Interviewer: The target is dual specificity protein phosphatase 26: MCPGNWLWASMTFMARFSRSSSRSPVRTRGNLEEMPTVQHPFLNVFELERLLYTGKTACNHADEVWPGLYLGDQDMANNRRELRRLGITHVLNASHSRWRGTPEAYEGLGIRYLGVEAHDSPAFDMSIHFQTAADFIHRALSQPGGKILVHCAVGVSRSATLVLAYLMLYHHLTLVEAIKKVKDHRGIIPNRGFLRQLLALDRRLRQGLEA

The starting minibinder is: QNDSDKKLTKKQLRKLFYLMIYFFGEDEFDKFIDYAKKLGLEPGELTISNFIKFAKNHLPDEDFEEFKKILKKIQ

Predicted starting complex, target first:
């Protein structure tokens, strides 16, 4: 460890030092908040938090979490050689600044770009971007040879939230299934506001199916 | 004092950084780093008390109580 260097404390750096094996907390029967009423068929927030805090916590600069779909950080998005090597054809930036245009480097690489203006804060409404982001991801993966990088600064919250929404909207996964699929490959942790927004989407999709 | 004043292992720091992202988002992580630097702390000197004080000063009471509950679960 390099004492006094705050770079090692970053989420990307800390995630790489993780020696994670899944560590489920010991669970006893008799959860004190358990109610006699039958919950909706959807998970409560507590169960979702448990999924996020257990299982894989490691992150590379980019991880393939679904065929042709990569989650990554800003370092990966800036790495022209790796983008070319992987054959990335599309980039979705979940941390786009609306005062900037498409990165000039992507035009030179023939990469199609979507910038989503989002703050990684529980108060930010990411759900306004769910459909637009999901449509862009779907279009990218529907093309022959199409590969997409979905990224933000660290690649665990904003970008992860949009990928989870895509899996729910286009592949009909429940939120639990989507989290499990992605966490098999990357240690994601959407902030609590985004998690609640994803849960609201999950409930709406279930209510639409049950008419 | 108690465990809240003890130095954290790397494993504990990782879990606490995930808790910070869960509660505050990635964007607020830099604010916590700034807070720790103003206290003259290096990462290896961080304690549970540092995280609790930051959260108390930056969350409404209801959210702070939830933060403390989750903190106990991941210690």
């Amino acid at each position: 460890m390099c004492p006094g260097n705050w770079l090692w404390a970053s989420m990307t750096f800390m995630a790489r030092f993780s020696r994670s094996s899944s560590r489920s907390p010991v669970r006893t029967r008799g959860n004190l908040e358990e109610m006699p009423t039958v919950q909706h068929p959807f998970l409560n927030v507590f169960e979702l938090e448990r999924l996020l805090y257990t299982g894989k916590t490691a992150c590379n600069h980019a991880d393939e979490v679904w065929p042709g779909l990569y989650l990554g950080d800003q370092d990966m998005a800036n790495n022209r050689r790796e983008l070319r090597r992987l054959g990335i054809t599309h980039v979705l930036n979940a941390s786009h600044s609306r005062w900037r245009g498409t990165p000039e480097a992507y035009e030179g690489l023939g990469i199609r770009y979507l910038g989503v203006e989002a703050h990684d804060s529980p108060a930010f409404d990411m759900s306004i971007h769910f459909q637009t982001a999901a449509d862009f991801i779907h279009r990218a993966l529907s093309q022959p040879g199409g590969k997409i990088l979905v990224h933000c600064a660290v690649g665990v919250s904003r970008s992860a939230t949009l990928v989870l929404a895509y899996l729910m909207l286009y592949h009909h996964l429940t939120l639990v299934e989507a989290i499990k699929k992605v966490k098999d490959h990357r240690g994601i942790i959407p902030n609590r506001g985004f998690l609640r927004q994803l849960l609201a989407l999950d409930r709406r999709l279930r209510q639409g199916l049950e008419a | 004092q108690n465990d809240s004043d003890k130095k954290l292992t790397k494993k504990q720091l990782r879990k606490l950084f995930y808790l910070m992202i869960y509660f505050f988002g990635e964007d607020e992580f830099d604010k916590f780093i700034d807070y720790a630097k103003k206290l003259g702390l290096e990462p290896g000197e961080l304690t549970i008390s540092n995280f609790i004080k930051f959260a108390k000063n930056h969350l409404p009471d209801e959210d702070f109580e939830e933060f403390k509950k989750i903190l106990k679960k991941i210690q």

Designer: All structures and binding effects here are model predictions, and experiments might show something different.

Interviewer: The first trial changes the binder with L13F, D27T and F29L. L13 rests on the target's M14, D27 packs against target D120 and hydrogen-bonds to its backbone, and F29 has no steady contact. What happens?

Designer: Predicted affinity is about level, so the start remains the incumbent. F13 moves to target S10, T27 keeps the bond to D120's backbone, and L29 grazes target L7. That bond apparently doesn't require aspartate.

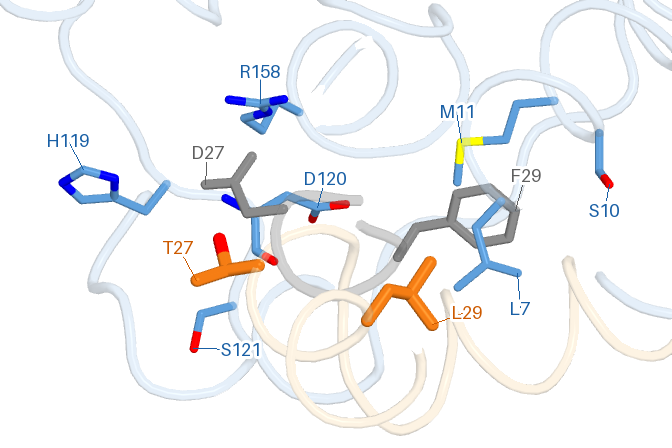
D27T and F29L near target L7 and D120, with old side chains gray, new ones orange and target residues blue. Dashes in these pictures mark polar contacts in a single prediction; some don't hold up in repeat predictions, and the text doesn't count them.

Interviewer: Next come Y18L, F23Y, F29Q and A36K. Y18 touches target I189 and T57, bonding to T57's backbone. F23 holds target R192, A36 meets target W6, and F29 is free.

Designer: This greatly underperforms in silico. The binder shifts: L18 keeps only I189, and binder R14 loses its hydrogen bond to T57. Y23 still holds R192, Q29 reaches target W8 and M11, and K36 only brushes W6. Leucine may be too small to span this patch, though the other changes could contribute.

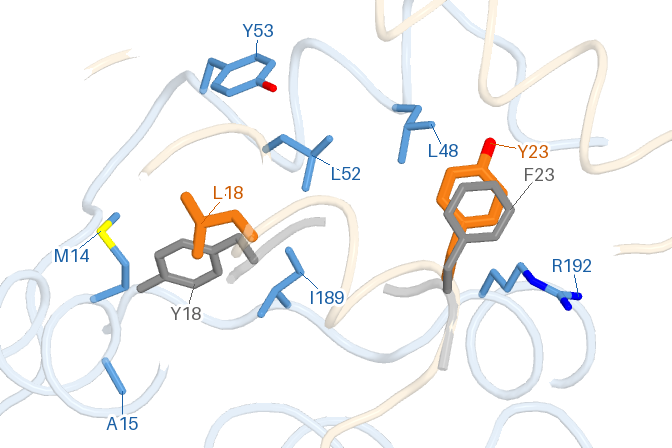
Y18L and F23Y with target Y53, I189 and R192.

Interviewer: What about K15R with Y18F? K15 has no steady partner, and Y18 has its contacts with target T57 and I189.

Designer: Predicted affinity rises, making this the incumbent. R15 hydrogen-bonds to the backbone of target Y53. F18 keeps T57 and I189 and adds target M11 and G187. The ring seems to matter more than its hydroxyl, although either change could supply the gain.

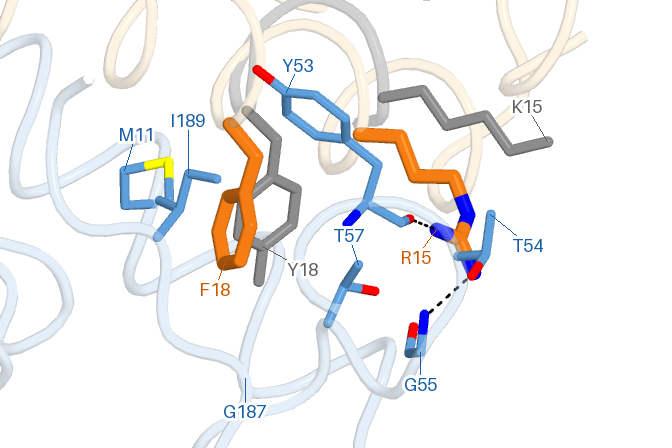
Y18F and K15R with target M11, Y53, T57 and I189.

Interviewer: And D34E with K73E? Neither old residue steadily touches the target.

Designer: The pair is far inferior by the score. E73 forms a salt bridge with target R50 and E34 stays free, but the binder moves and F18 leaves target M11 and G187. The new bridge may not make up for that displacement.

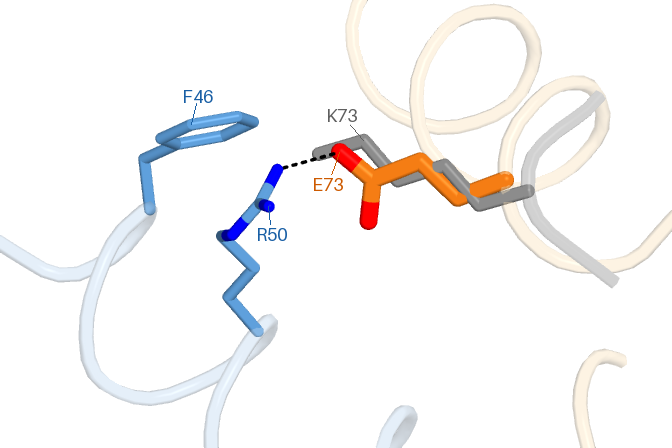
K73E beside target F46 and R50.

Interviewer: Now K11E, I70A and I74V. Of the old residues, only I70 has a steady partner, target Y53.

Designer: By the model, it is less likely to bind. E11 pairs with target R19, but A70 and V74 make no lasting contact, and in the shifted pose binder F17 and F18 lose target M11. Thinner hydrophobic packing is a plausible cause.

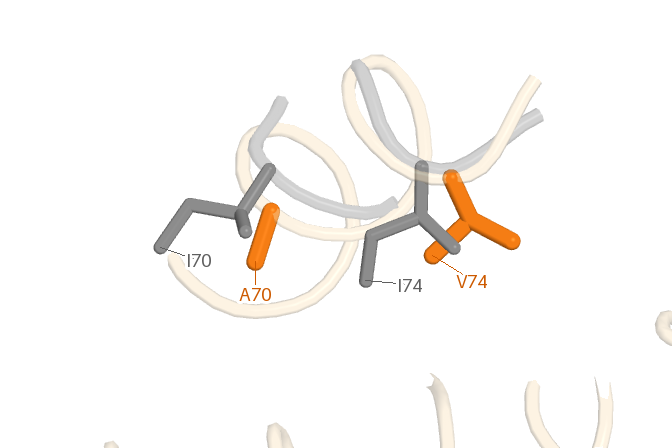
I70A and I74V, with the old binder laid onto the new pose and no target residue close enough to draw.

Interviewer: How do R14K, E26M and F29Q fare? R14 hydrogen-bonds to target S18 and T57. E26 bonds through its backbone to target D120 and bridges to target R158, while F29 lies on target L7.

Designer: Predicted affinity falls sharply, and the model cannot place the binder with confidence. Losing arginine's hydrogen bonds or the aromatic packing could hurt, but there are no reliable new contacts to judge by.

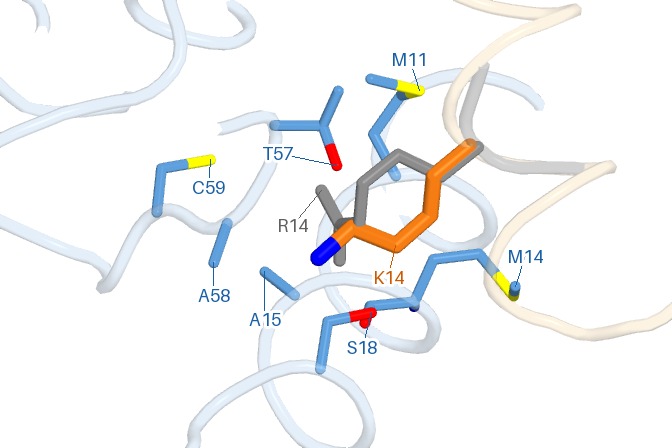
R14K laid onto the earlier pose, near target S18 and T57.

Interviewer: Take F17M, F18W and F23L. F17 sits on target M11, F18 spans target M11, T57, G187 and I189, and F23 packs against target R192.

Designer: It underperforms badly in silico. With the binder displaced, M17 meets target A9 and F13, W18 touches target L52 and I189, and L23 keeps only a backbone bond to R192. Tryptophan may be too bulky here, or the missing ring at 23 may be costly.

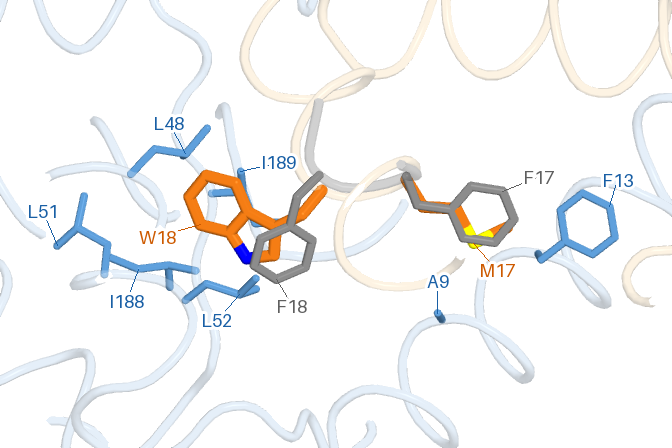
F18W and F17M near target F13, L52 and I189, with the old binder laid onto the new pose.

Interviewer: Then Y22N, E42M, P43A and I70L. Y22 hydrogen-bonds to target E49 and nestles among target Y53, I189, N191, R192 and L195. P43 touches target W6, E42 skims it, and I70 meets Y53.

Designer: This is much less likely to bind, by the model, and no trustworthy pose emerges. I suspect asparagine cannot fill the tyrosine's site, but that change isn't isolated.

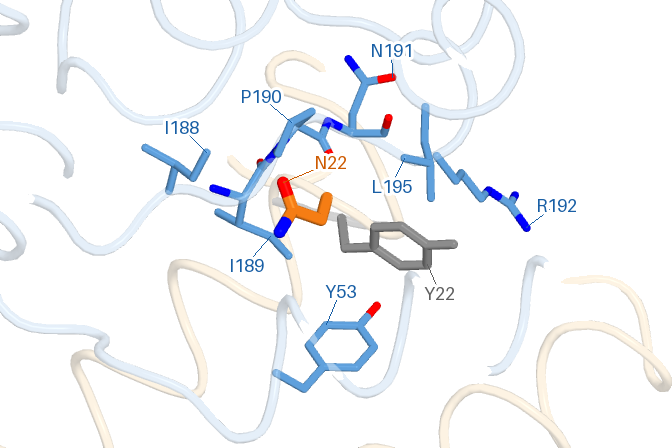
Y22N laid onto the earlier pose, among target Y53, I189, R192 and L195.

Interviewer: What of Y22F, G25T, D27Q and I33R? Y22 bonds to target E49, G25 grazes target D120, P122 and N191, D27 bonds to D120, and I33 covers target W6 and L7.

Designer: The score puts it far below the incumbent, with its placement uncertain. The changes remove a hydroxyl, enlarge a loop glycine and put a charge beside hydrophobic residues. Any of these might be responsible.

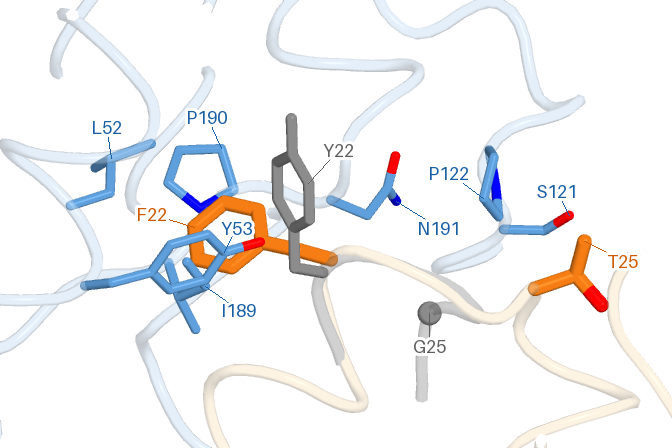
Y22F and G25T laid onto the earlier pose, near target Y53, P122 and N191.

Interviewer: Next are F17M, E26G, D30E and K37R. F17 touches target M11, D30 brushes target G4, and K37 rests on target W6. E26 bridges to target R158 but also sits beside the negatively charged target D120.

Designer: It outperforms in silico and becomes the incumbent. G26 gives up the bridge but keeps the backbone bonds to D120, possibly relieving charge repulsion. M17 and R37 keep the old partners, and E30 skims target A153 and V154. The pose also shifts, bringing binder R14 and R15 against target Y53, so the credit is hard to assign.

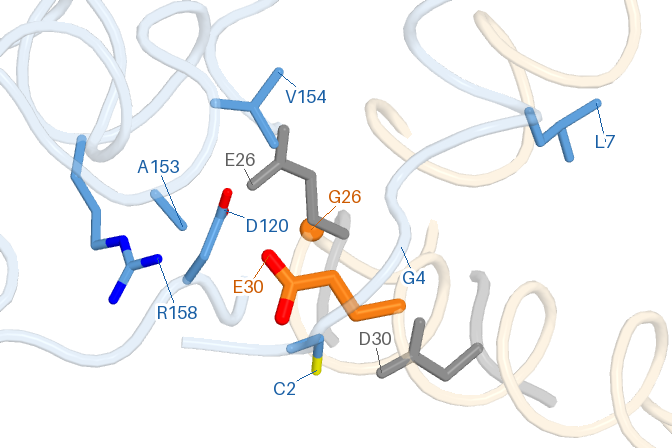
E26G and D30E near target D120, V154 and R158.

Interviewer: And G26E with L41I? G26 bonds through its backbone to target D120, and L41 lightly touches target W6.

Designer: Predicted affinity drops steeply. E26 regains the bridge to target R158 along with its like-charge contact with D120, while I41 still only skims W6. The binder shifts, and its R14 loses target Y53 and T57. This supports glycine at 26, though L41I could play a part.

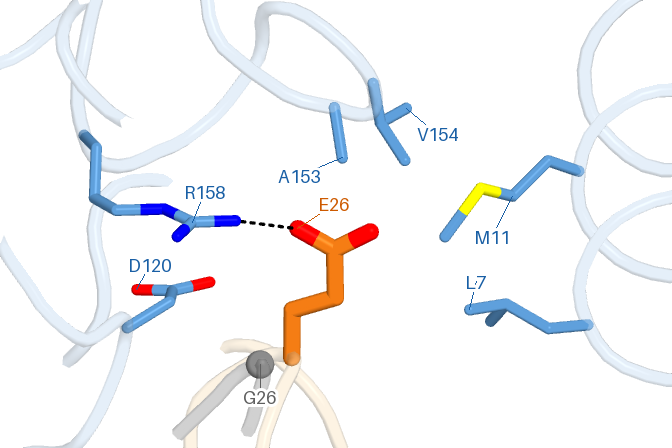
G26E with target D120, V154 and R158.

Interviewer: Consider G26K, F29A and I33V. G26 has its bonds to target D120, F29 packs on target L7, and I33 grazes L7.

Designer: By the model, binding is far less likely, and no pose is dependable. A positive charge near D120 isn't enough in this combination. Shrinking F29 and I33 may strip away useful packing.

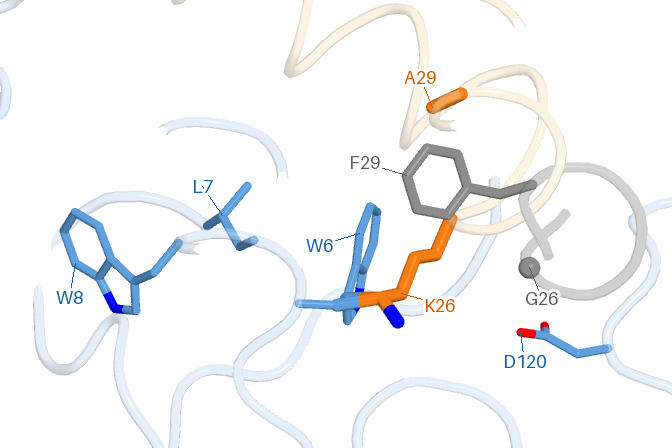
G26K and F29A near target W6, L7 and D120.

Interviewer: How about Y22Q, G26M, R37S and E42R? Y22 holds target E49 and R192, G26 bonds to target D120, R37 lies on target W6, and E42 brushes W6.

Designer: That set is inferior by the score. Q22 bonds to the backbone of target P190 but loses the hydrogen bond to E49 and much of the ring's packing, a likely cost. M26 adds target L7, S37 stays on W6, and R42 finds no partner. As the pose moves, binder F23 loses its bond to R192.

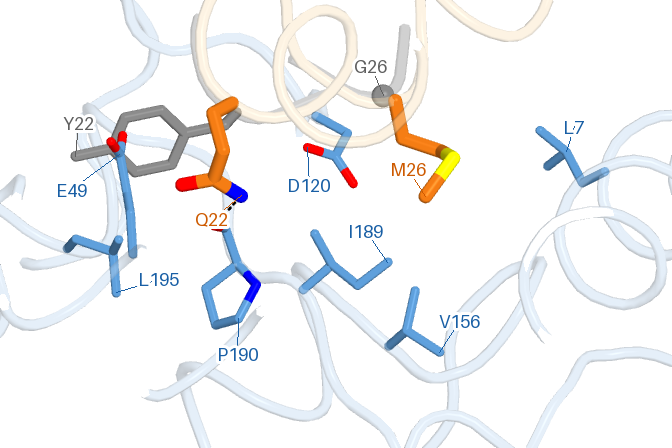
Y22Q and G26M with target L7, E49, D120 and P190.

Interviewer: Now I33L, D34E and E66H. I33 just reaches target L7, and the others have no steady contact.

Designer: The model finds this more likely to bind, so it takes over as incumbent. H66 packs against target F46 and hydrogen-bonds to target E49, L33 settles on target W6, and E34 grazes target P3. In the adjusted pose, binder D63 bridges to target R192, and binder I70 and I74 meet target Y53. Histidine plausibly suits the acidic E49 better than glutamate does, though it isn't tested alone.

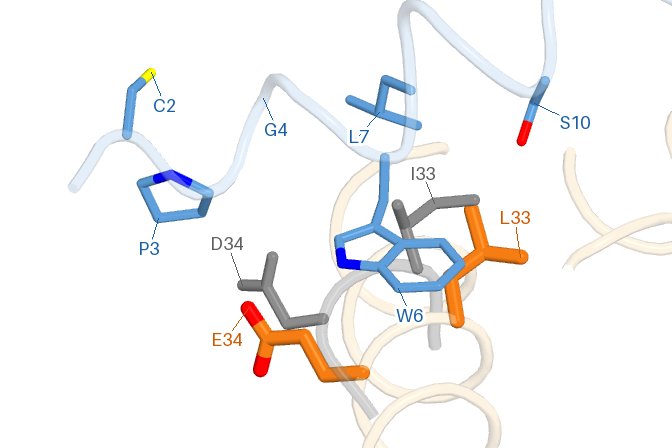
I33L and D34E near target P3, W6 and L7.

Interviewer: What follows from Y22L, L41E and P43M? Y22 bonds to target E49 and packs on target N191, R192 and L195. P43 touches target W6, and L41 skims it.

Designer: A large fall in predicted affinity. L22 touches E49, R192 and target I189, but cannot hydrogen-bond to E49. E41 and M43 have no lasting partners, and after a shift binder F23 loses its bond to R192. Again, tyrosine looks hard to replace.

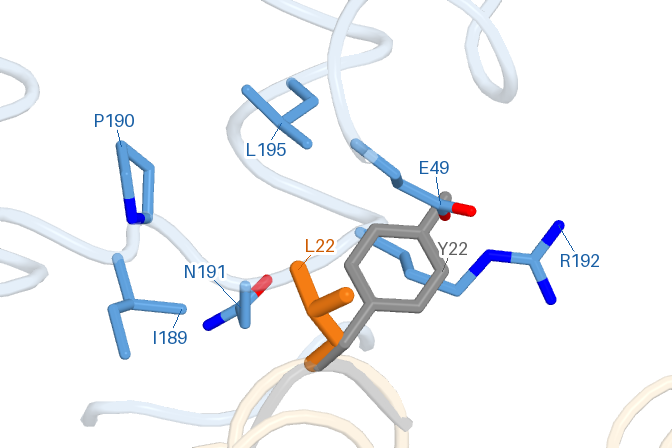
Y22L among target E49, I189 and R192, with the old binder laid onto the new pose.

Interviewer: Then R14Q, F18Y and G25I. R14 lies on target M14 and T57, F18 on target L52, Y53 and I189, and G25 grazes target D120, P122 and N191.

Designer: This heavily underperforms in silico, with no reliable placement. Tyrosine at 18 is tolerated in the starting design, so I suspect losing R14 or crowding the loop at 25.

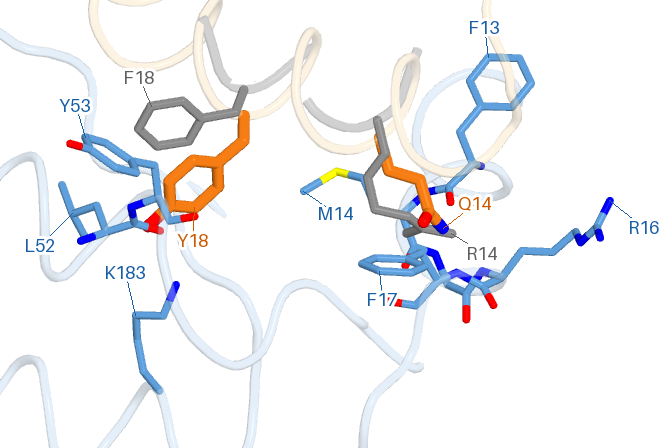
F18Y and R14Q laid onto the earlier pose, near target M14, L52 and Y53.

Interviewer: And R14Y, P43M and I70K? R14 touches target M14 and T57, P43 target W6, and I70 target Y53.

Designer: Predicted affinity falls. Y14 adds Y53, and M43 moves to target S10, F13 and M14. K70 bridges to target E49, while binder Y22 and H66 lose their hydrogen bonds to it. The lysine may be competing for that glutamate.

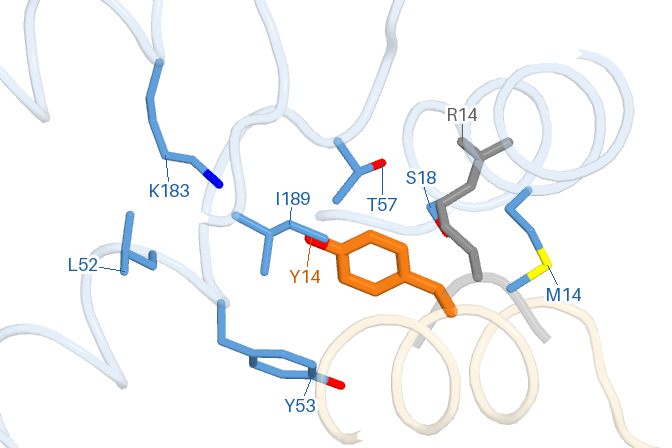
R14Y with target M14, Y53 and T57.

Interviewer: What about F24L, K68M and K73E? F24 skims target D120, S121 and P122, K68 has no steady contact, and K73 rests on target Y53.

Designer: It is superior by the score and becomes the incumbent. L24 skims the same loop, M68 stays free, and E73 bridges to target R50. Binder F18 trades target L52 and Y53 for target T57, V156 and G187. The same bridge appears in the earlier unfavorable trial with K73E, so its value probably depends on the surrounding design.

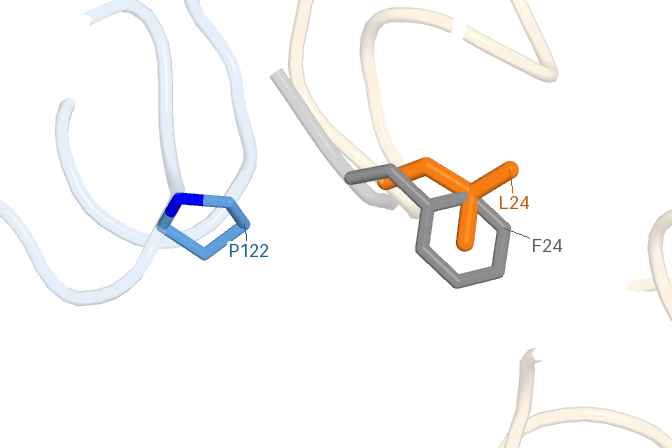
F24L beside target P122.

Interviewer: Which design is best overall?

Designer: That one, which far outperforms the start in silico and has a confidently predicted interface. It carries K15R, F17M, Y18F, F24L, E26G, D30E, I33L, D34E, K37R, E66H, K68M and K73E.

Its sequence is: QNDSDKKLTKKQLRRLMFLMIYFLGGDEFEKFLEYARKLGLEPGELTISNFIKFAKNHLPDEDFEHFMKILKEIQ

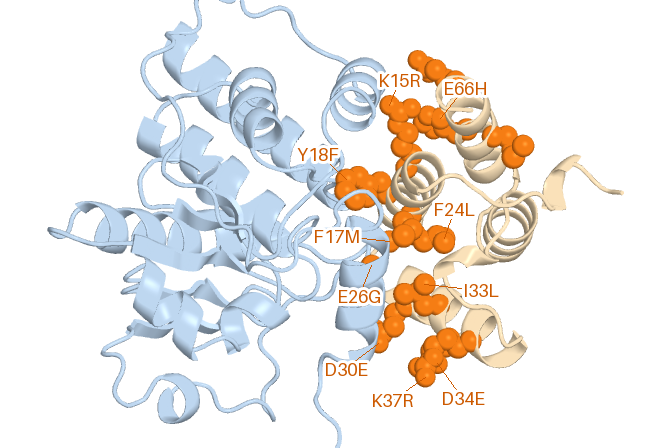
The whole final complex, with the target pale blue, the binder pale orange and side chains that differ from the start as orange spheres.

Interviewer: So what does this target want from a binder?

Designer: The predictions favor a first helix with tyrosine at 22, bonding to target E49 and packing among target Y53, I189, R192 and L195. Around it, they favor phenylalanine at 18 on target I189, phenylalanine at 23 on target R192, and arginine at 14 by target T57.

In the second helix, they favor glycine at 26, with 26 and 27 bonding to target D120, and hydrophobic residues at 29 and 33 near target M11. In the fourth, they favor D63 for target R192, H66 for target F46 and E49, I70 for target Y53 and, in this setting, E73 for target R50.

Because changes come in groups, the warnings are inferences. The predictions disfavor replacing R14 or Y22, putting leucine or tryptophan at 18, enlarging G25 or G26, and adding salt bridges at the expense of existing packing and hydrogen bonds.